# Mutational analysis of a minibinder against a Triparma thioredoxin domain-containing protein

The target is a thioredoxin domain-containing protein from Triparma, or possibly one domain of it.

Target sequence: MSSTLLPSSIPLLSTTSNVPTALPADIPTLLLFSSSWCPDCKPFMAALSVMYEDLNEDDKQFEVVYVSSDRTKDECAEYVKKMPGWLYVPFDQIEHRTFLKTALKSCAGSEQGPLGITERKFGIPNLVVLKGNEVVKECANADVEGFRGDMPADWGA

Starting binder sequence: NELSLEEIKEKFSDYYQKNYDEIKEENPELSSKELFYLLFFIFLKENVDEEQLIKFVEDGEVEEVKEWMQ

Here is the predicted structure of the unmutated complex.
């Protein structure tokens, strides 16, 4: 029994303007599970930002939606300012962020106890590729780390 | 006094978040893994006495904190 991963009832916010912003149709959506306090997350965000700006220079090829594991709303707010115009699930949508972490088995080790997440397949950072409501790739981290200018063929563009 | 492992996890996560960009700029040749251990060593020196620092390192708790943060 699957639920909608990014339902329209939960408006996504722009990381640059914090204004509710529609998710582009018909291109891959990348869920980024990350936090500002995670050791590997900042270098990964820098690499993903380069890839995002390069591949989306002309026609947008994919969108990034940040799913925060930050500890506070202020930490999330400071972290999203460093992102190159992505979208994010509002920090106050605690239940939806927890749903995404549970459904995609992606969260920080520190979150498992407090959130009751017993099955974790991925830590953070983790990048999940969606096409519509379908998980196309559970972990695309290697695609970002190995980026050499080409759109990954298996993202379903 | 002596910090618990849980206090170290929380305080170091905050310290790491606040200091990573500066330490990376000062040490551009270091990998993110090396920067993690550098920041953790500095944090421990500033926050625990030498006896606790040595015990923490010898007991492998640095790696437990790293895994907790991922």
């Amino acid at each position: 029994m699957s639920s909608t991963l990014l339902p329209s009832s939960i408006p996504l916010l722009s990381t640059t303007s914090n204004v509710p912003t529609a998710l582009p149709a018909d291109i891959p959506t990348l869920l980024l599970f990350s936090s500002s306090w995670c050791p590997d997350c900042k270098p990964f965000m820098a690499a993903l930002s380069v890839m995002y700006e390069d591949l989306n220079e002309d026609d947008k090829q994919f969108e990034v939606v940040y799913v925060s594991s930050d500890r506070t709303k202020d930490e999330c707010a400071e972290y999203v300012k460093k992102m190159p115009g992505w979208l994010y699930v509002p920090f106050d949508q605690i239940e939806h962020r927890t749903f995404l972490k549970t459904a995609l088995k992606s969260c920080a080790g520190s979150e498992q106890g407090p959130l009751g997440i017993t099955e974790r397949k991925f830590g953070i950072p983790n990048l999940v590729v969606l096409k519509g409501n379908e998980v196309v790739k559970e972990c695309a981290n290697a695609d970002v780390e190995g980026f050499r200018g080409d759109m990954p063929a298996d993202w379903g563009a | 006094n002596e910090l618990s492992l849980e206090e170290i996890k929380e305080k170091f996560s905050d310290y790491y978040q606040k200091n990573y960009d500066e330490i990376k700029e000062e040490n551009p040749e270091l990998s993110s893994k090396e920067l993690f251990y550098l920041l953790f060593f500095i944090f421990l020196k500033e926050n625990v006495d030498e006896e606790q620092l040595i015990k923490f390192v010898e007991d492998g708790e640095v790696e437990e904190v790293k895994e907790w943060m991922q």

All structures and outcomes described here are computed predictions that no measurement has verified.

(1) The first mutant introduces K66A and Q70D into the starting binder. K66, in helix 4, only grazes target D40, while the terminal Q70 hydrogen-bonds to D40 and, through its backbone, to target R120 and I124. With both mutations, the modelled complex seems more loosely bound, and the start remains the running best. No reliable pose emerges. An aspartate near target D40 could be repelled, but neither mutation is tested alone.

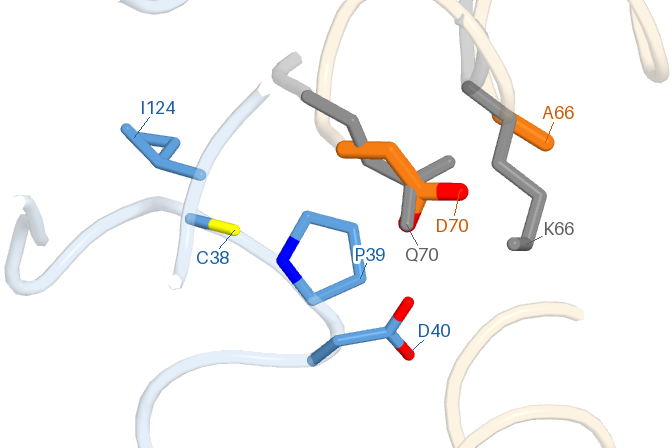
Q70D and K66A overlaid on the earlier pose near target C38, P39, D40 and I124, with old side chains gray, new ones orange and target residues blue. In every panel, a dashed line is a polar contact in that particular model; some don't hold up in repeat predictions, and the text doesn't count them.

(2) This mutant combines Y16S, M69L and Q70M. Y16 in helix 1 and M69 in helix 4 both rest against target W37 and P39; Y16 also hydrogen-bonds to the P39 backbone, and Q70 to target D40, R120 and I124. Benchmarked against the running best, the mutant ranks lower for predicted binding. Its placement is uncertain. Serine cannot supply a ring's packing surface, nor methionine an amide's hydrogen bonds, so several losses may contribute.

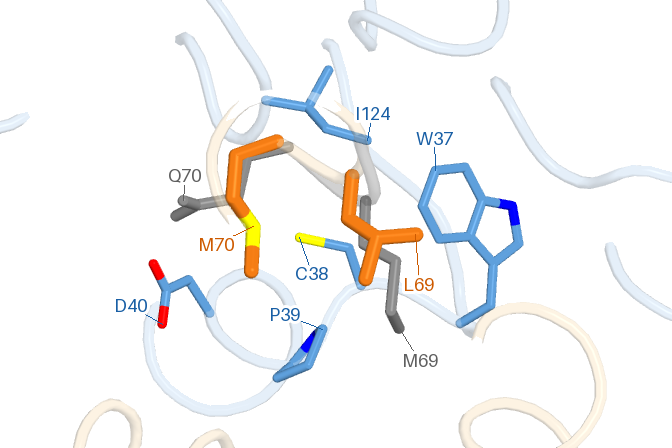
Q70M and M69L beside target W37, C38, P39, D40 and I124.

(3) Q17N is paired with M69F. Q17, in helix 1, hydrogen-bonds to target S36 and R71 and lies against S36, W37 and E75, while M69 covers target W37 and P39. It seems that the pair, placed in the running best, is unfavorable to predicted binding. Without a dependable pose, either the shorter amide or the bulkier ring could be responsible.

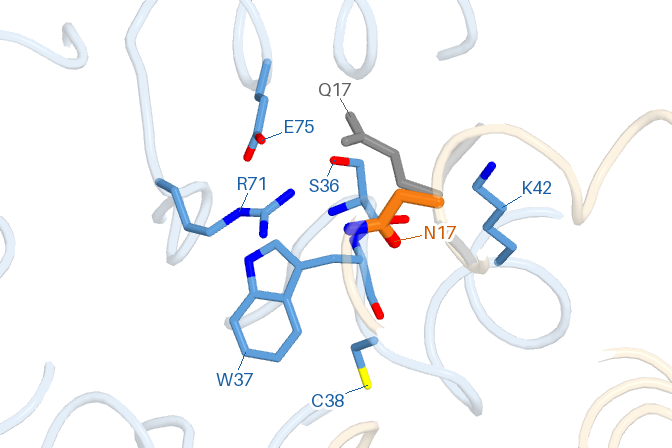
Q17N overlaid on the earlier pose, with target S36, W37, C38, K42, R71 and E75.

(4) M69F alone replaces the methionine lying on target W37 and P39. With this mutation, the modelled complex seems more loosely bound. The new contacts cannot be assigned, but in this version of the binder a rigid ring may fit less readily than flexible methionine.

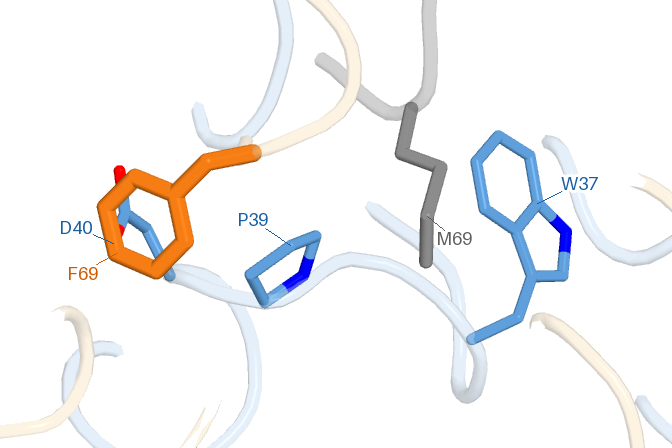
M69F overlaid on the earlier pose, with target W37, P39 and D40.

(5) E10D and S32I alter two peripheral residues: E10 in helix 1 brushes target R71, and S32 in helix 2 brushes target P43. Against the running best, this mutant ranks lower for predicted binding. It has no trustworthy pose, and such faint original contacts do not explain the loss.

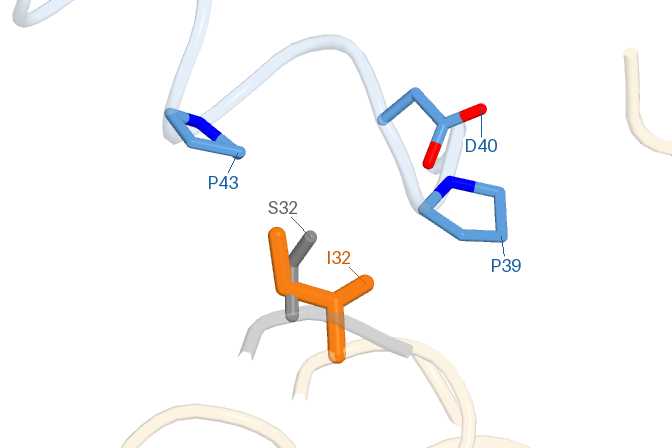
S32I near target P39, D40 and P43.

(6) Q17N alone shortens the side chain that hydrogen-bonds to target S36 and R71. Placed in the running best, it seems unfavorable to predicted binding. No pose is well defined. Asparagine keeps the amide but lacks one methylene group, which suggests that reach matters here in the starting arrangement.

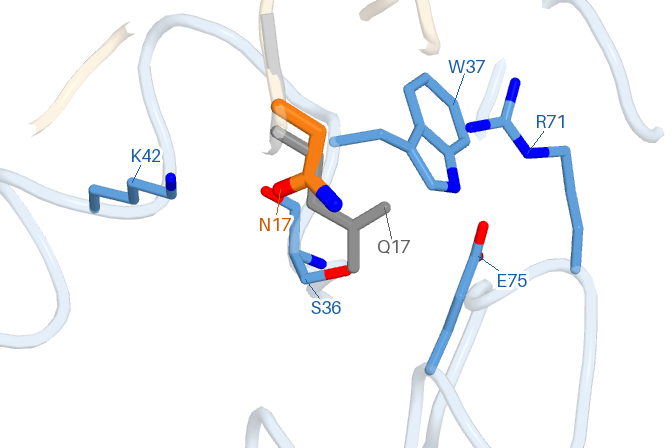
Q17N among target S36, W37, K42, R71 and E75.

(7) K66Y replaces the lysine that scarcely reaches target D40. With K66Y, the modelled complex seems more tightly bound, and the mutant becomes the running best. Y66 lies against target P39 and hydrogen-bonds to D40. Binder Y16 gains contact with target K42, while the salt bridges from binder D14 and D21 to target R71 and K82, respectively, disappear. Tyrosine probably suits this spot by offering both a flat face to the proline and a hydroxyl to the adjacent carboxylate.

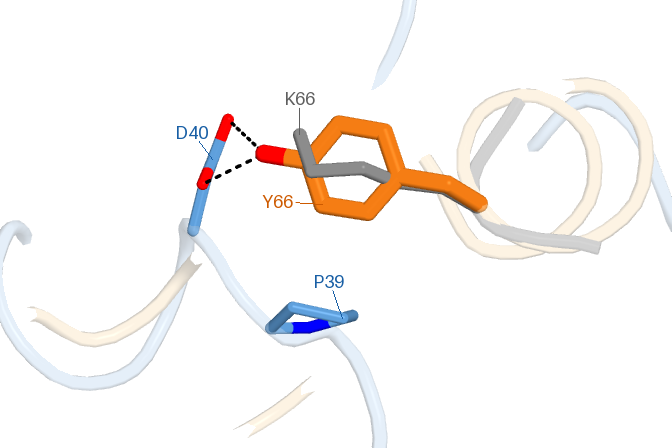
K66Y beside target P39 and D40.

(8) E67Y and M69F are added to helix 4 of the K66Y binder. E67 skims target G109, and M69 rests on target W37 and P39. Benchmarked against the running best, the mutant ranks higher for predicted binding, and both mutations are carried forward. The pose shifts. F69 packs against target W37 and S110 and makes backbone hydrogen bonds with G109 and S110, whereas Y67 only grazes target D40 and R120. Binder Q17 loses its hydrogen bond to target S36 and leans on R71; binder D21 forms a salt bridge with R71 but nears the like-charged target E75. Binder Y16 leaves target P39 and K42. Since M69F alone is unfavorable in the starting design, its fit here may depend on Y66, Y67 or the shifted pose.

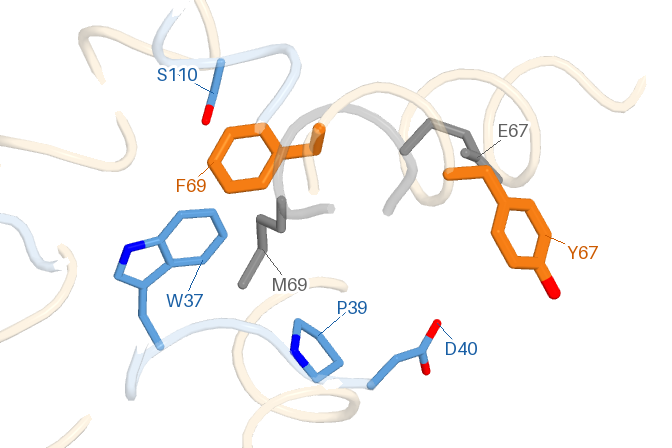
M69F and E67Y with target W37, P39, D40 and S110.

(9) D21E lengthens the acid paired with target R71, and Y66W replaces the tyrosine engaging target P39 and D40. In the running best, the pair seems highly unfavorable to predicted binding. No credible pose results. Tryptophan is larger and lacks the hydroxyl, while glutamate might bring its charge closer to target E75; the two effects cannot be separated.

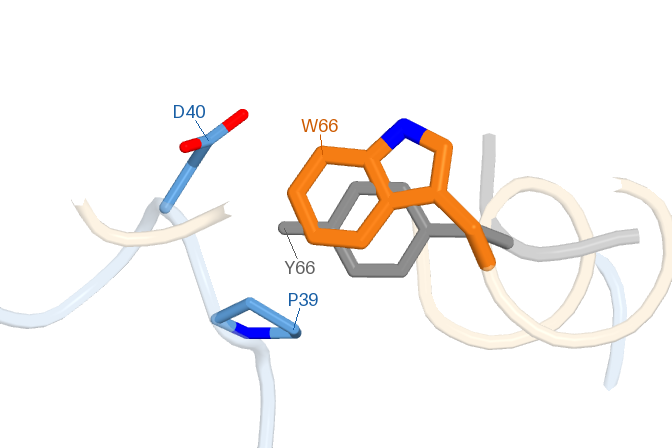
Y66W beside target P39 and D40.

(10) E26K, Y66I and W68Y come together. E26, in helix 1, has no persistent target contact, Y66 engages target P39 and D40, and W68 in helix 4 covers target G109 and S110, with a backbone hydrogen bond to G109. With these mutations, the modelled complex seems far more loosely bound. Its geometry is unresolved. Losing the ring and hydroxyl at 66, or shrinking the ring at 68, plausibly weakens the hold of helix 4.

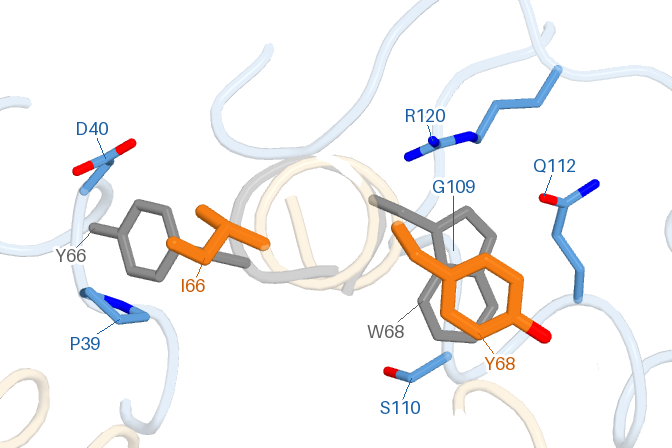
W68Y and Y66I overlaid on the earlier pose, with target P39, D40, G109, S110, Q112 and R120.

(11) This mutant carries Y16F, E22K and K33A. In helix 1, Y16 now only brushes target W37 and E22 has no stable target contact; in helix 2, K33 lies against target P39. Compared with the running best, the mutant ranks higher for predicted binding and replaces it. F16 settles onto target W37, A33 retains the P39 contact, and K22 remains unengaged. Binder S32 trades packing against target P39 for a hydrogen bond to the target S36 backbone. Closer aromatic packing is a possible explanation, although no single mutation can take the credit.

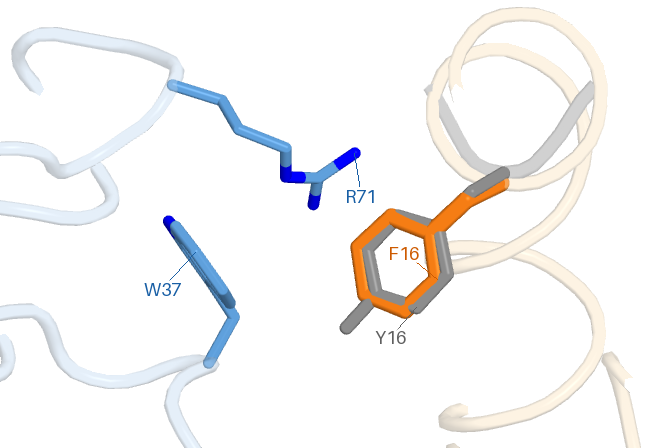
Y16F beside target W37 and R71.

(12) E61F changes a helix 4 glutamate that makes no lasting contact with the target. It seems that this mutation, placed in the running best, is strongly unfavorable to predicted binding. The binder cannot be placed reliably, and the contacts offer no explanation.

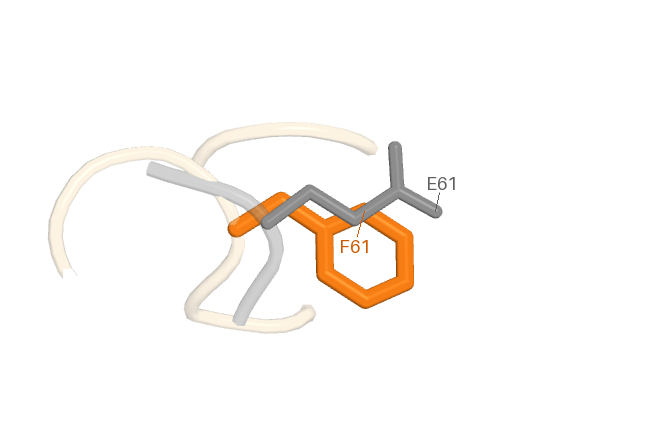
E61F overlaid on the earlier pose, with no target residue close enough to draw.

(13) F43Y adds a hydroxyl to a helix 2 ring with no consistent target contact. With F43Y, the modelled complex seems much more loosely bound. There is no dependable pose, and interface contacts do not account for the result. The polar group might disturb the binder's own packing.

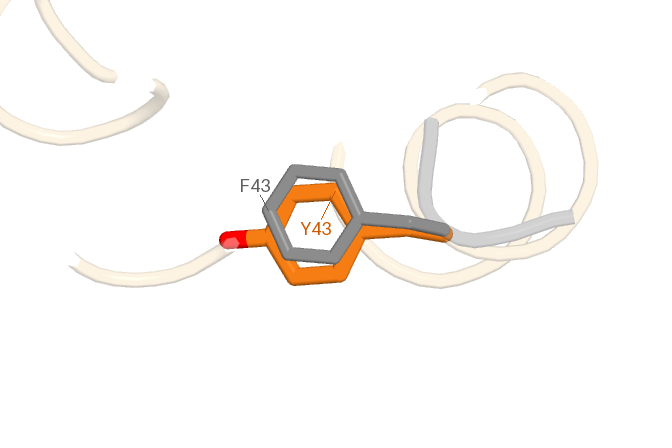
F43Y overlaid on the earlier pose, with no target residue within drawing range.

(14) L39I in helix 2 is combined with E61F in helix 4; neither original residue steadily touches the target. Benchmarked against the running best, the mutant ranks higher for predicted binding, and both mutations are kept. Neither new residue engages the target, though binder S32 regains its packing against target P39. Because E61F alone is strongly unfavorable in the same background, L39I makes the difference when F61 is present, perhaps by adjusting how the helices fit together. The effect of L39I alone is unknown.

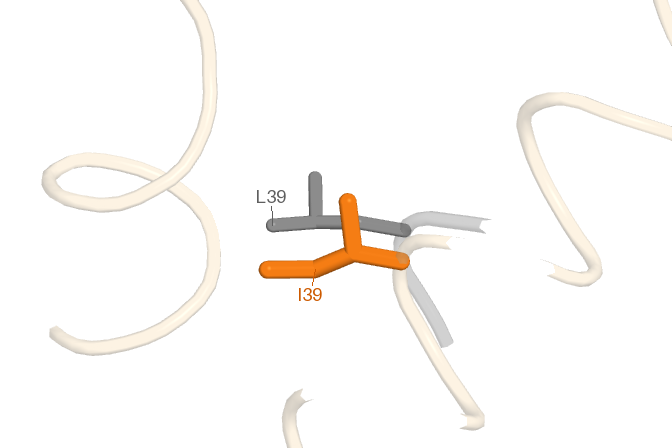
L39I, with no target residue near enough to show.

(15) D21N, F36M and Y66F affect three helices. D21 pairs with target R71, F36 in helix 2 rests on target P39, and Y66 contacts target P39 and D40, hydrogen-bonding to the latter. Placed in the running best, the combination seems very unfavorable to predicted binding. No clear pose is found. The mutations remove a charge, a ring and a hydroxyl that each serve the interface, so any of them could contribute.

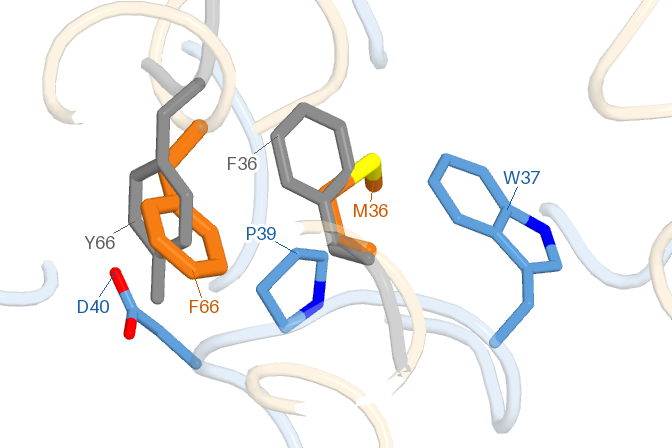
Y66F and F36M overlaid on the earlier pose, with target W37, P39 and D40.

(16) A33E, W68L and Q70V are introduced together. A33 touches target P39, and W68 covers target G109 and S110. Q70 lies along target C38, P39 and D40 and hydrogen-bonds to D40, R120 and I124. With these mutations, the modelled complex seems far more loosely bound. E33 still meets target P39, but binder S32 no longer does. L68 merely skims target G109, S110 and R120, without the backbone bond to G109. V70 contacts target W37 and C38 and keeps the backbone bonds to R120 and I124, but loses those to D40. The smaller aliphatic residues probably anchor the binder's C-terminus less well.

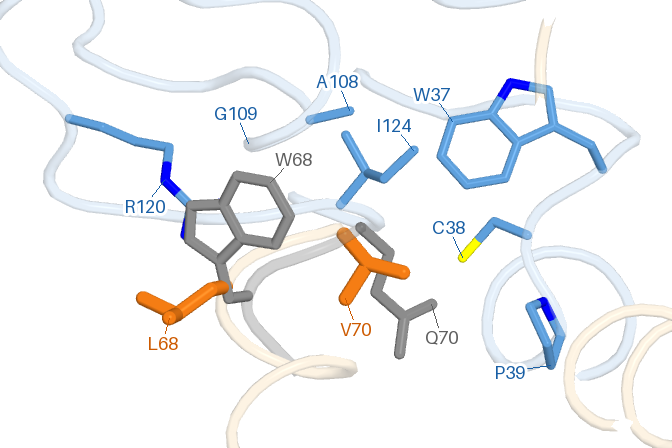
Q70V and W68L with target W37, C38, P39, A108, G109, R120 and I124.

(17) W68L alone removes the indole lying across target G109 and S110. Against the running best, the mutant ranks far lower for predicted binding. Its pose is uncertain, but this mutation evidently suffices for a large loss. Glycine and serine have little side-chain bulk, and a broad, flat ring probably covers them better than branched leucine.

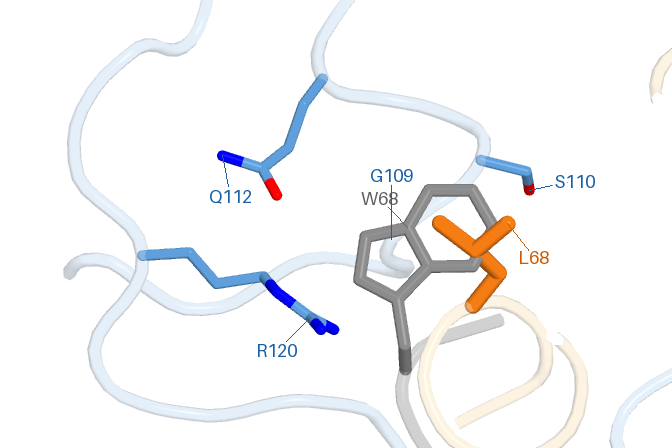
W68L beside target G109, S110, Q112 and R120.

The best design overall is mutant 14, which carries Y16F, E22K, K33A, L39I, E61F, K66Y, E67Y and M69F. It ranks far above the start for predicted binding, and its interface is modelled with confidence.

Final binder sequence: NELSLEEIKEKFSDYFQKNYDKIKEENPELSSAELFYLIFFIFLKENVDEEQLIKFVEDGFVEEVYYWFQ

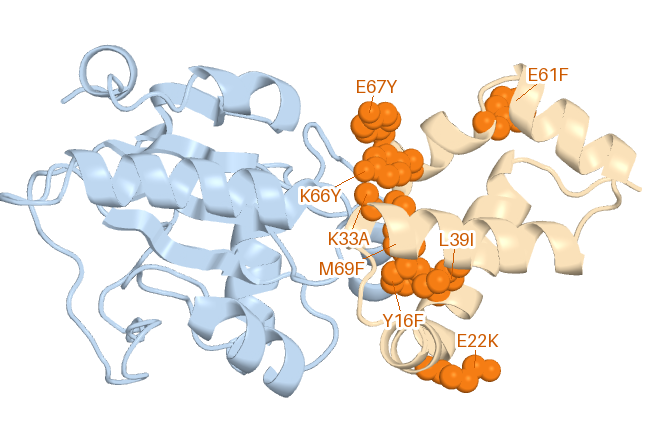
The whole final complex, with the target pale blue, the binder pale orange and side chains that differ from the start as orange spheres.

The predictions favor a binder that covers target W37, P39, G109 and S110 with aromatic rings. The clearest evidence supports tyrosine at binder position 66, serving target P39 and D40, and tryptophan at 68, over target G109 and S110. Binder F16, Y20 and F69 surround target W37, while binder F36 and the small S32 and A33 meet target P39. Polar residues complete the interface: binder Q70 hydrogen-bonds to target D40 and, through its backbone, to R120 and I124, and binder Q17 and the acidic D21 engage target R71. Most of these latter assignments rest on modelled contacts or combined mutations.

The predictions disfavor leucine at 68, tyrosine at 43 and, at least in the starting design, a shorter amide at 17. Every mutant that replaces Y66 or Q70 also fares worse, though always with other changes present. Phenylalanine at 61 or 69 is favored only alongside other mutations, so neither should be transferred to another design without its context.